Q: What chemical problem does this site pose?

A: The target, a CENP-V/GFA domain-containing protein from Aspergillaceae, presents aromatic and aliphatic side chains among charged and polar ones. A binder must cover the greasy surface while satisfying the polar groups beside it. All structures and binding effects here are predicted, and none is measured.

Q: The binder is a nanobody, numbered sequentially along its chain, and every substitution is in the nanobody.

Target: MPYTGRCNCTSISITLPAQPERSVACHCLNCKKAGGGSFSINYFINQDDMTIEDPSQAMKIYHDPNTSSGNKIQRHFCSSCGSPLFTLSPKVPGKAYLKAALFDSVSKPESVFFGDKQEEWVSISTA

Starting design and current lead: QVQLQESGGGLVQAGGSLRLSCAASGNIRLTPLMGWYRQAPGKEREFVAAILLRTSTAYADSVKGRFTISRDNAKNTVYLQMNSLKPEDTAVYYCASIDYDYWGQGTQVTVSS

Computed backbone of the complex, before any changes:
Amino acid sequence: MPYTGRCNCTSISITLPAQPERSVACHCLNCKKAGGGSFSINYFINQDDMTIEDPSQAMKIYHDPNTSSGNKIQRHFCSSCGSPLFTLSPKVPGKAYLKAALFDSVSKPESVFFGDKQEEWVSISTA
Amino acid sequence: QVQLQESGGGLVQAGGSLRLSCAASGNIRLTPLMGWYRQAPGKEREFVAAILLRTSTAYADSVKGRFTISRDNAKNTVYLQMNSLKPEDTAVYYCASIDYDYWGQGTQVTVSS
Repeated sequence: MPYTGRCNCTSISITLPAQPERSVACHCLNCKKAGGGSFSINYFINQDDMTIEDPSQAMKIYHDPNTSSGNKIQRHFCSSCGSPLFTLSPKVPGKAYLKAALFDSVSKPESVFFGDKQEEWVSISTA
Repeated sequence: QVQLQESGGGLVQAGGSLRLSCAASGNIRLTPLMGWYRQAPGKEREFVAAILLRTSTAYADSVKGRFTISRDNAKNTVYLQMNSLKPEDTAVYYCASIDYDYWGQGTQVTVSS
């Protein structure tokens, strides 16, 4: 069952072969700033599983120097509407952190990154 | 801070196998995204394998089908099973928490032809 997500303006779509069973929550400050929320929800998937349709060539890359790791994070976003799309890390080649919010149905998170940065008033069920 | 302890390295002939272990010590727990990296003399440290929780894995192309990463959260340990070893696998192997950027001290693996 193909699983398709779109940016807010719908100019970019990303399709996976199937909805991933679980997602991952991240509370790092860079994710909060990039998405404007108190955490992000991502799918940790093979880069090759993404079929990206961007006929308007709206996708841009921000090379985030992520000071905690010293490695640049490549944040892909829609330049037309600002929607974050996915992030690549050189530390784990071949994988992508795909923003689950692009999809109408979002899988429950299995784990939490940077839980020490989680706001005290936020609760995330990973069960 | 380095609180990960690798073990299981050594000298092995080509075609042989080794199993590396990485135990978190003290009050340090395994983190959701753990991995193995290696560094050969004169080369940069390179990615070998990663595991998210127990089942979501990634491998460098050079080791796919030969190496298997796994973890046992009850034992606070990550493993790297290395089969069909080649001389080019010779390196110091480092265990890491990828998400929190913690690194072990490394264990030497030497594969003789």

What does I98Q in CDR3 do?

A: The predicted effect is negative. Ile98 packs against target Lys91 and Val92, whereas Gln98 only grazes the lysine. A polar amide probably covers this hydrocarbon surface less well.

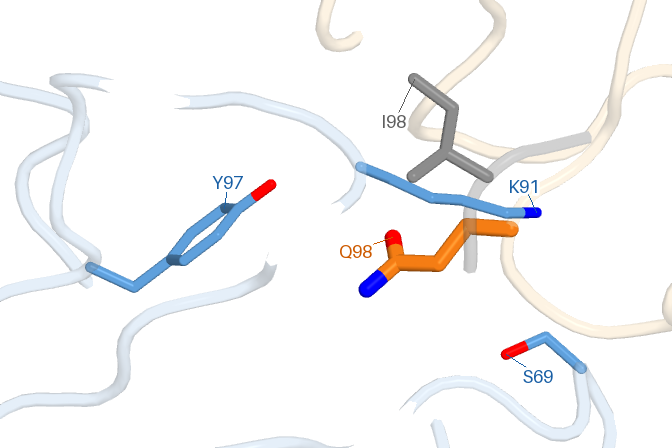
I98Q near target Ser69, Lys91 and Tyr97, with the old binder overlaid on the new pose (old side chain gray, new orange, target residues blue). Here and below, any dashes link polar atoms that lie close in one sampled model; the text goes by what most predictions agree on, which may be fewer bonds.

Q: What about P32E in CDR1?

A: Predicted binding is essentially unchanged, so the current lead stays. Glutamate lies against target Phe113 as proline does, although binder Asp99 loses that contact. The proline ring seems dispensable.

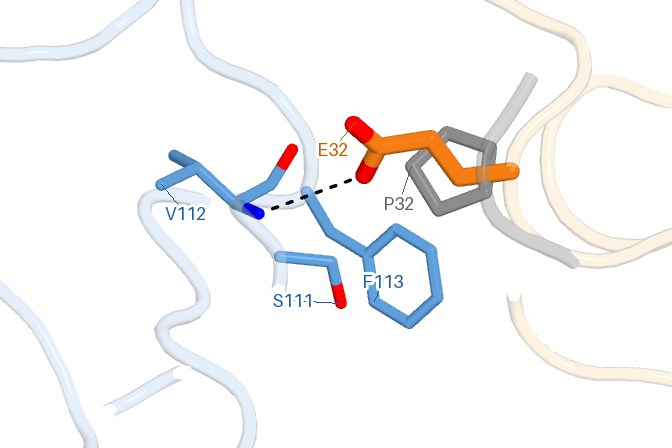
P32E beside target Ser111, Val112 and Phe113.

Q: And L33M+L52F+D99N+D101E, across all three CDRs?

A: This mutant scores below the current lead. It has no reliable pose, so no single substitution can be blamed. In the lead, both leucines touch target Phe44 and Phe113, Asp99 touches Phe113, and Asp101 forms a salt bridge with target Lys91.

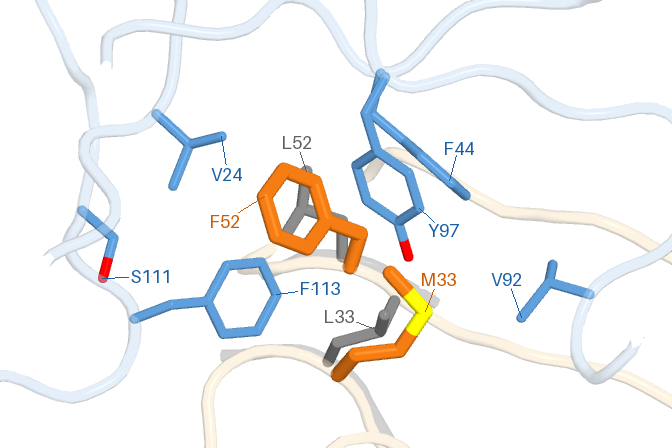
L52F and L33M near target Val24, Phe44, Val92 and Phe113.

Q: How does D101Q in CDR3 fare?

A: It scores level with the current lead and is not kept. The salt bridge goes, as does binder Ile98's contact with target Lys91. Gln101 instead touches target Gly70 and hydrogen-bonds to Asn71, which may compensate.

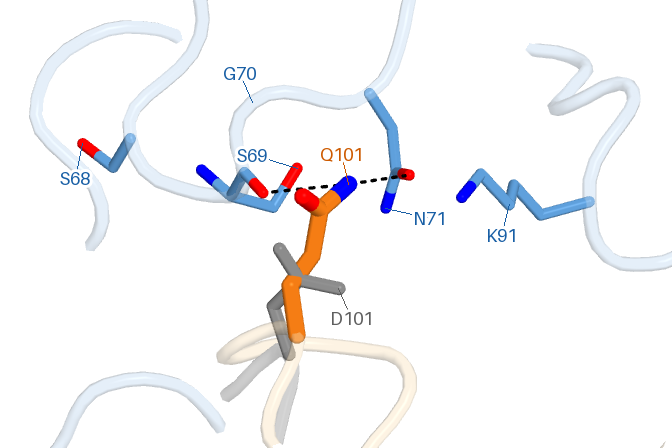
D101Q among target Ser69, Gly70, Asn71 and Lys91.

Q: What happens with L52P+L53F+Y100N+D101I?

A: Predicted binding is greatly reduced, and the pose is uncertain. In the lead, the CDR2 leucines cover target Val24, Phe44, Glu110, Ser111 and Phe113, while Tyr100 packs against target Phe114 and hydrogen-bonds to Asp116. Replacing all three along with the salt-bridging Asp101 may remove too much support.

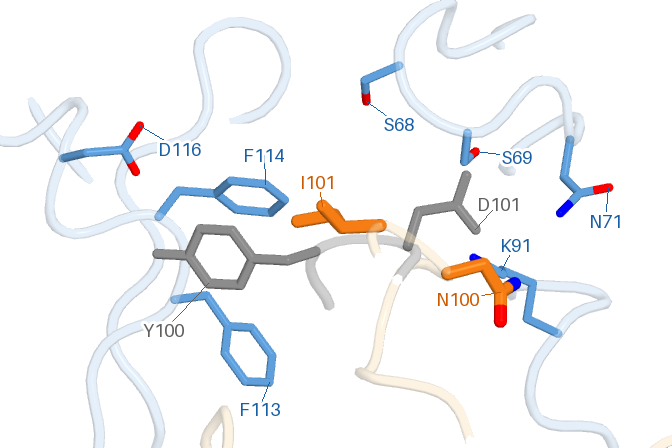
Y100N and D101I, overlaid on the earlier pose, near target Lys91, Phe114 and Asp116.

Q: And L53Y+A58D+D99R+D101N?

A: The mutant is expected to be a much weaker binder. Three substitutions alter charge, including one at Ala58, which sits against target Lys95. Without a dependable pose, contacts cannot identify the cause.

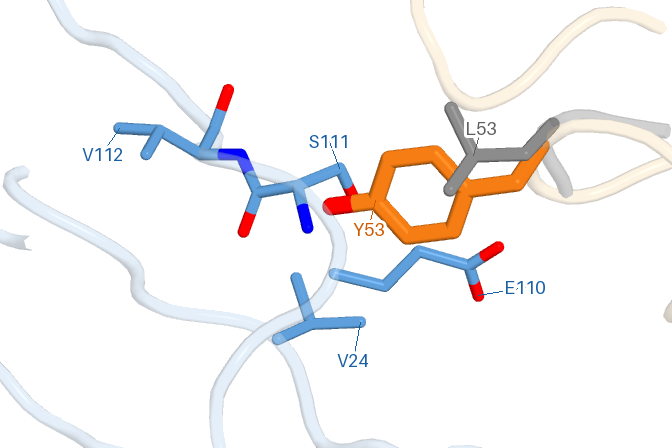
L53Y, overlaid on the earlier pose, near target Glu110, Ser111 and Val112.

Q: What does R54G do in CDR2?

A: The predicted effect is positive, and this becomes the current lead. Arg54 has no stable target contact, Gly54 merely brushes target Glu110, and binder Leu53 stops packing against that glutamate. Contacts do not explain the gain; perhaps glycine lets the loop settle more comfortably.

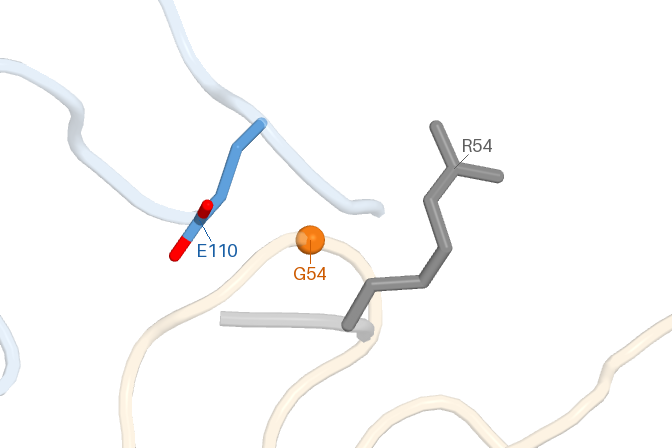
R54G near target Glu110, with the old binder overlaid on the new pose.

Q: What about D101N by itself?

A: Predicted binding is about the same, so Asp101 stays. Aspartate touches target Ser69 and pairs with Lys91; asparagine hydrogen-bonds to the serine's backbone and to the lysine. As with glutamine, neutral hydrogen bonding appears to replace the charge adequately.

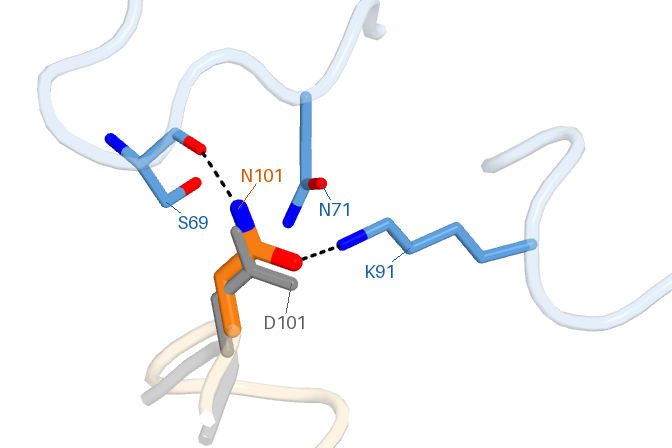
D101N beside target Ser69, Asn71 and Lys91.

Q: How does P32Y+L33V+G54Y+D99N compare?

A: It scores below the current lead. Position 32 shifts from target Phe113 to Val112, while Val33 and Asn99 retain contacts with target Phe113 and Phe114, respectively. Tyr54 packs against target Glu110 and hydrogen-bonds to it through the backbone. Binder Ala58 gains target Phe44, and binder Leu52 loses target Val24. This mixed exchange points to no single culprit.

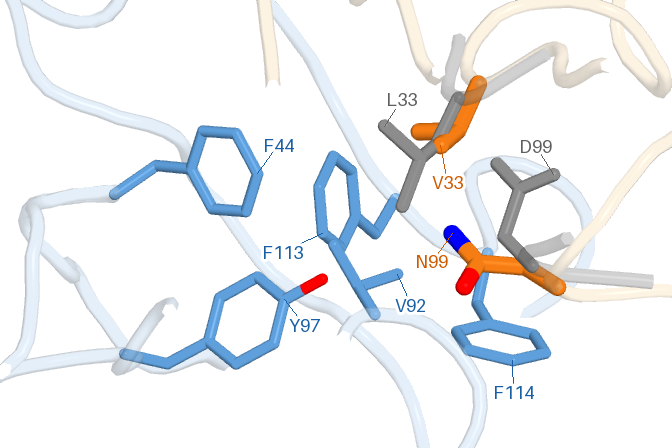
D99N and L33V near target Phe44, Val92, Phe113 and Phe114.

Q: And L33M alone, in CDR1?

A: Predicted binding is improved, making this the current lead. Leu33 by now touches only target Phe113, whereas Met33 reaches Phe44 and Val92 too. Its long, flexible side chain plausibly fills the space between them better. Here too, binder Ala58 gains target Phe44 and binder Leu52 loses target Val24.

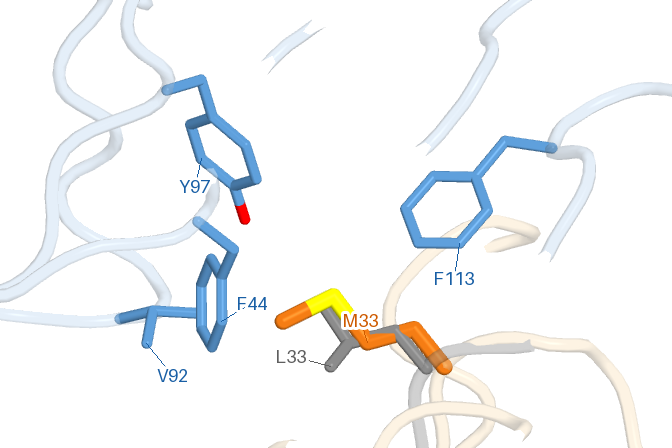
L33M among target Phe44, Val92, Tyr97 and Phe113.

Q: What does L52F do in CDR2?

A: The predicted effect is strongly negative. Phe52 keeps leucine's contacts with target Phe44 and Phe113 and adds Val24, while binder Met33 gains target Tyr97. However, binder Thr55 and Ser56 lose hydrogen bonds to target Glu110, and binder Ala58 leaves Phe44. The larger ring probably displaces the loop, costing more than the extra packing repays.

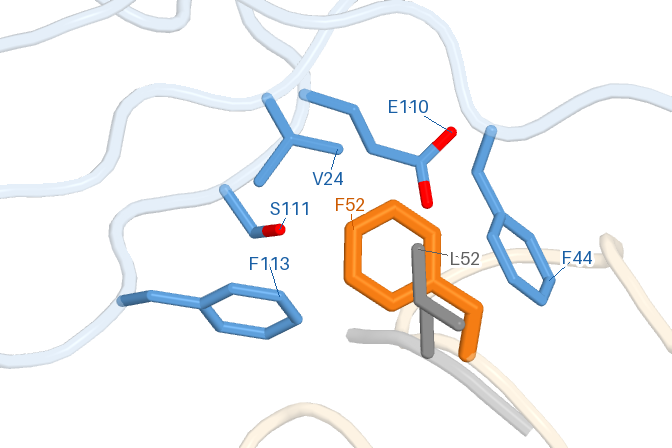
L52F near target Val24, Phe44, Glu110 and Phe113.

Q: What about R29Y+P32D+L53R+D99L?

A: This mutant scores above the current lead and replaces it. In CDR1, position 29 still has no stable contact, while Asp32 keeps target Phe113 and adds a hydrogen bond to Phe114's backbone. Arg53 only skims target Ser111, where leucine packs. Leu99 covers both phenylalanines, rather than Phe114 alone, and its backbone hydrogen-bonds to target Ser69 and Asn71.

Binder Thr55 and Ser56 add hydrogen bonds to target Glu110, although binder Ile98 loses a backbone bond to target Lys91 and binder Tyr100 loses packing against target Asp116. Leucine should suit the aromatic surface better than aspartate, but the credit belongs to the combination.

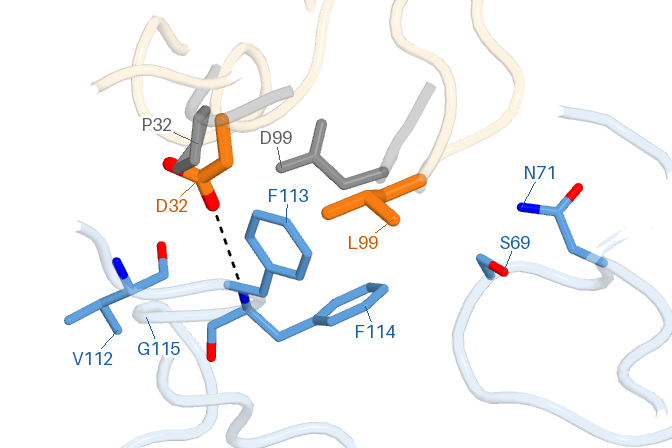
D99L and P32D near target Ser69, Asn71, Phe113 and Phe114.

Q: And D32E?

A: The predicted effect is neutral, so Asp32 remains. The longer glutamate keeps target Phe113 and adds Val112, but gives up the bond to Phe114's backbone. Binder Gly54 gains a backbone hydrogen bond to target Ser111, while binder Ser56 and Leu99 lose theirs to target Glu110 and Ser69. The changes apparently balance.

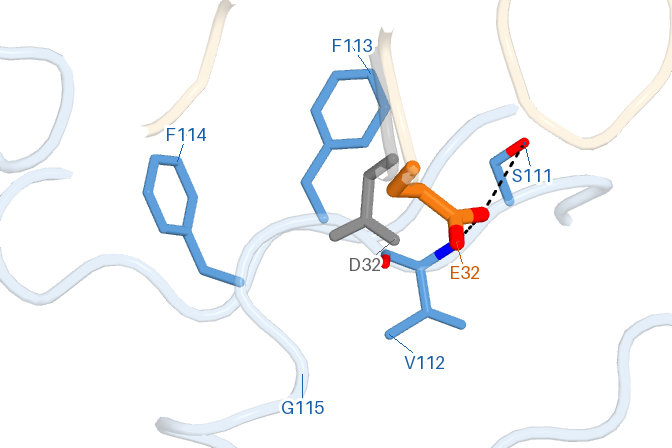
D32E beside target Val112, Phe113 and Phe114.

Q: How does L52I+G54A+S56D+L99F fare?

A: A weaker binder is expected. Ile52 and Phe99 retain their aromatic partners, and Ala54 packs against target Glu110. But Asp56 touches target Phe44 instead of bonding to Glu110, binder Thr55 also lets go of that glutamate, and position 99 loses its backbone bonds. Binder Met33 trades target Val92 for Tyr97, and new backbone bonds to target Lys91 and Lys95 seem insufficient compensation. Repulsion between Asp56 and Glu110 is plausible, though not isolated.

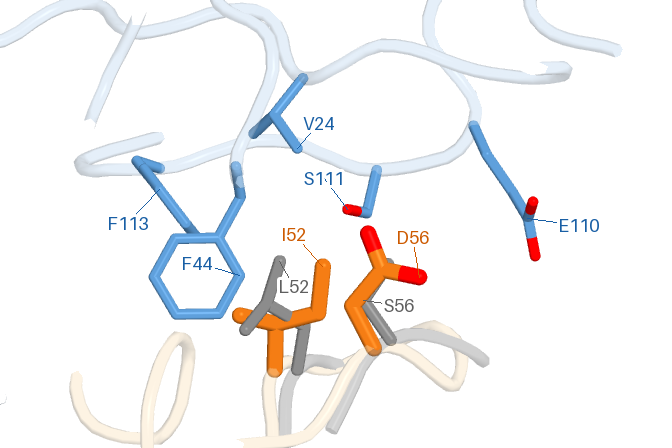
L52I and S56D near target Phe44, Glu110 and Phe113.

Q: What does A58Y do in CDR2?

A: Predicted binding is sharply reduced. Tyrosine touches target Phe44 and Lys95 just as alanine does, but binder Leu52 loses Phe44 and binder Thr55 loses its bonds to target Glu110. Despite a new backbone bond from binder Gly54 to target Ser111, the bulk seems to push CDR2 out of place.

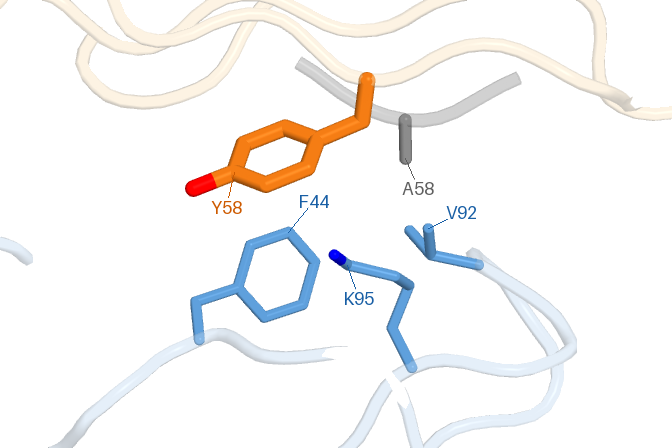
A58Y near target Phe44, Val92 and Lys95.

Q: And T55W+A58L+I98N+L99P?

A: It scores far below the current lead, with no trustworthy pose. Possible causes include losing Thr55's hydroxyl near target Glu110, crowding position 58, and making position 98 polar beside target Val92. Proline also removes the backbone NH at position 99, which in the lead bonds to target Ser69 and Asn71 through its backbone.

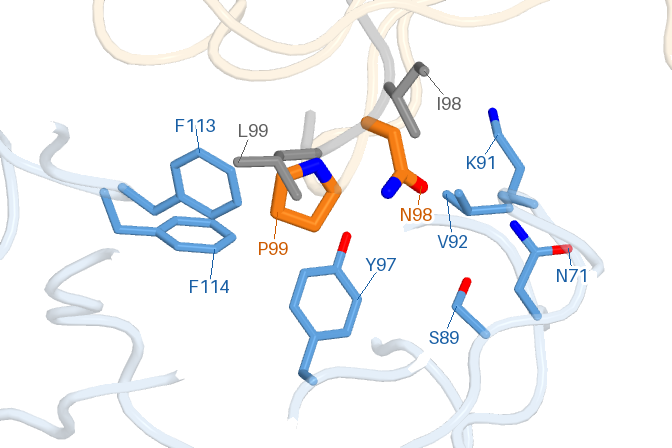
L99P and I98N near target Asn71, Lys91, Val92, Phe113 and Phe114.

Q: Which design comes out best overall?

A: The one carrying R29Y+P32D+L33M+L53R+R54G+D99L. It is expected to be a much stronger binder than the start, and its interface is predicted with confidence.

Final design: QVQLQESGGGLVQAGGSLRLSCAASGNIYLTDMMGWYRQAPGKEREFVAAILRGTSTAYADSVKGRFTISRDNAKNTVYLQMNSLKPEDTAVYYCASILYDYWGQGTQVTVSS

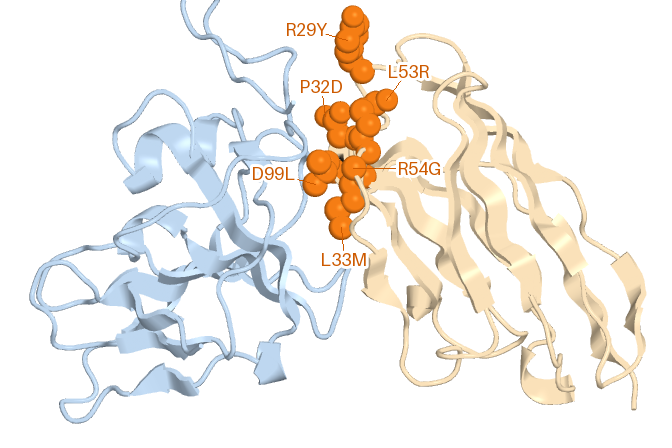
The final complex, target pale blue and binder pale orange, with side chains that differ from the start as orange spheres.

Q: What does this target want from a binder?

A: The predictions favor well-fitted aliphatic side chains over target Phe44, Val92, Phe113 and Phe114: methionine at binder position 33, leucine at 52, isoleucine at 98 and, supported only in combination, leucine at 99. Binder Tyr100 covers target Phe114 and bonds to Asp116. Framework Tyr37 and Phe47, never varied, hold the target's Lys91 backbone, Val92 and Pro93.

In CDR2, they favor glycine at 54, alanine at 58, and Thr55 and Ser56 hydrogen-bonding to target Glu110. There is latitude at binder position 32, and at 101, where neutral amides serve about as well as aspartate. They disfavor a polar replacement at 98 and aromatic bulk at 52 or 58, where the added size appears to cost CDR2 its hydrogen bonds to Glu110.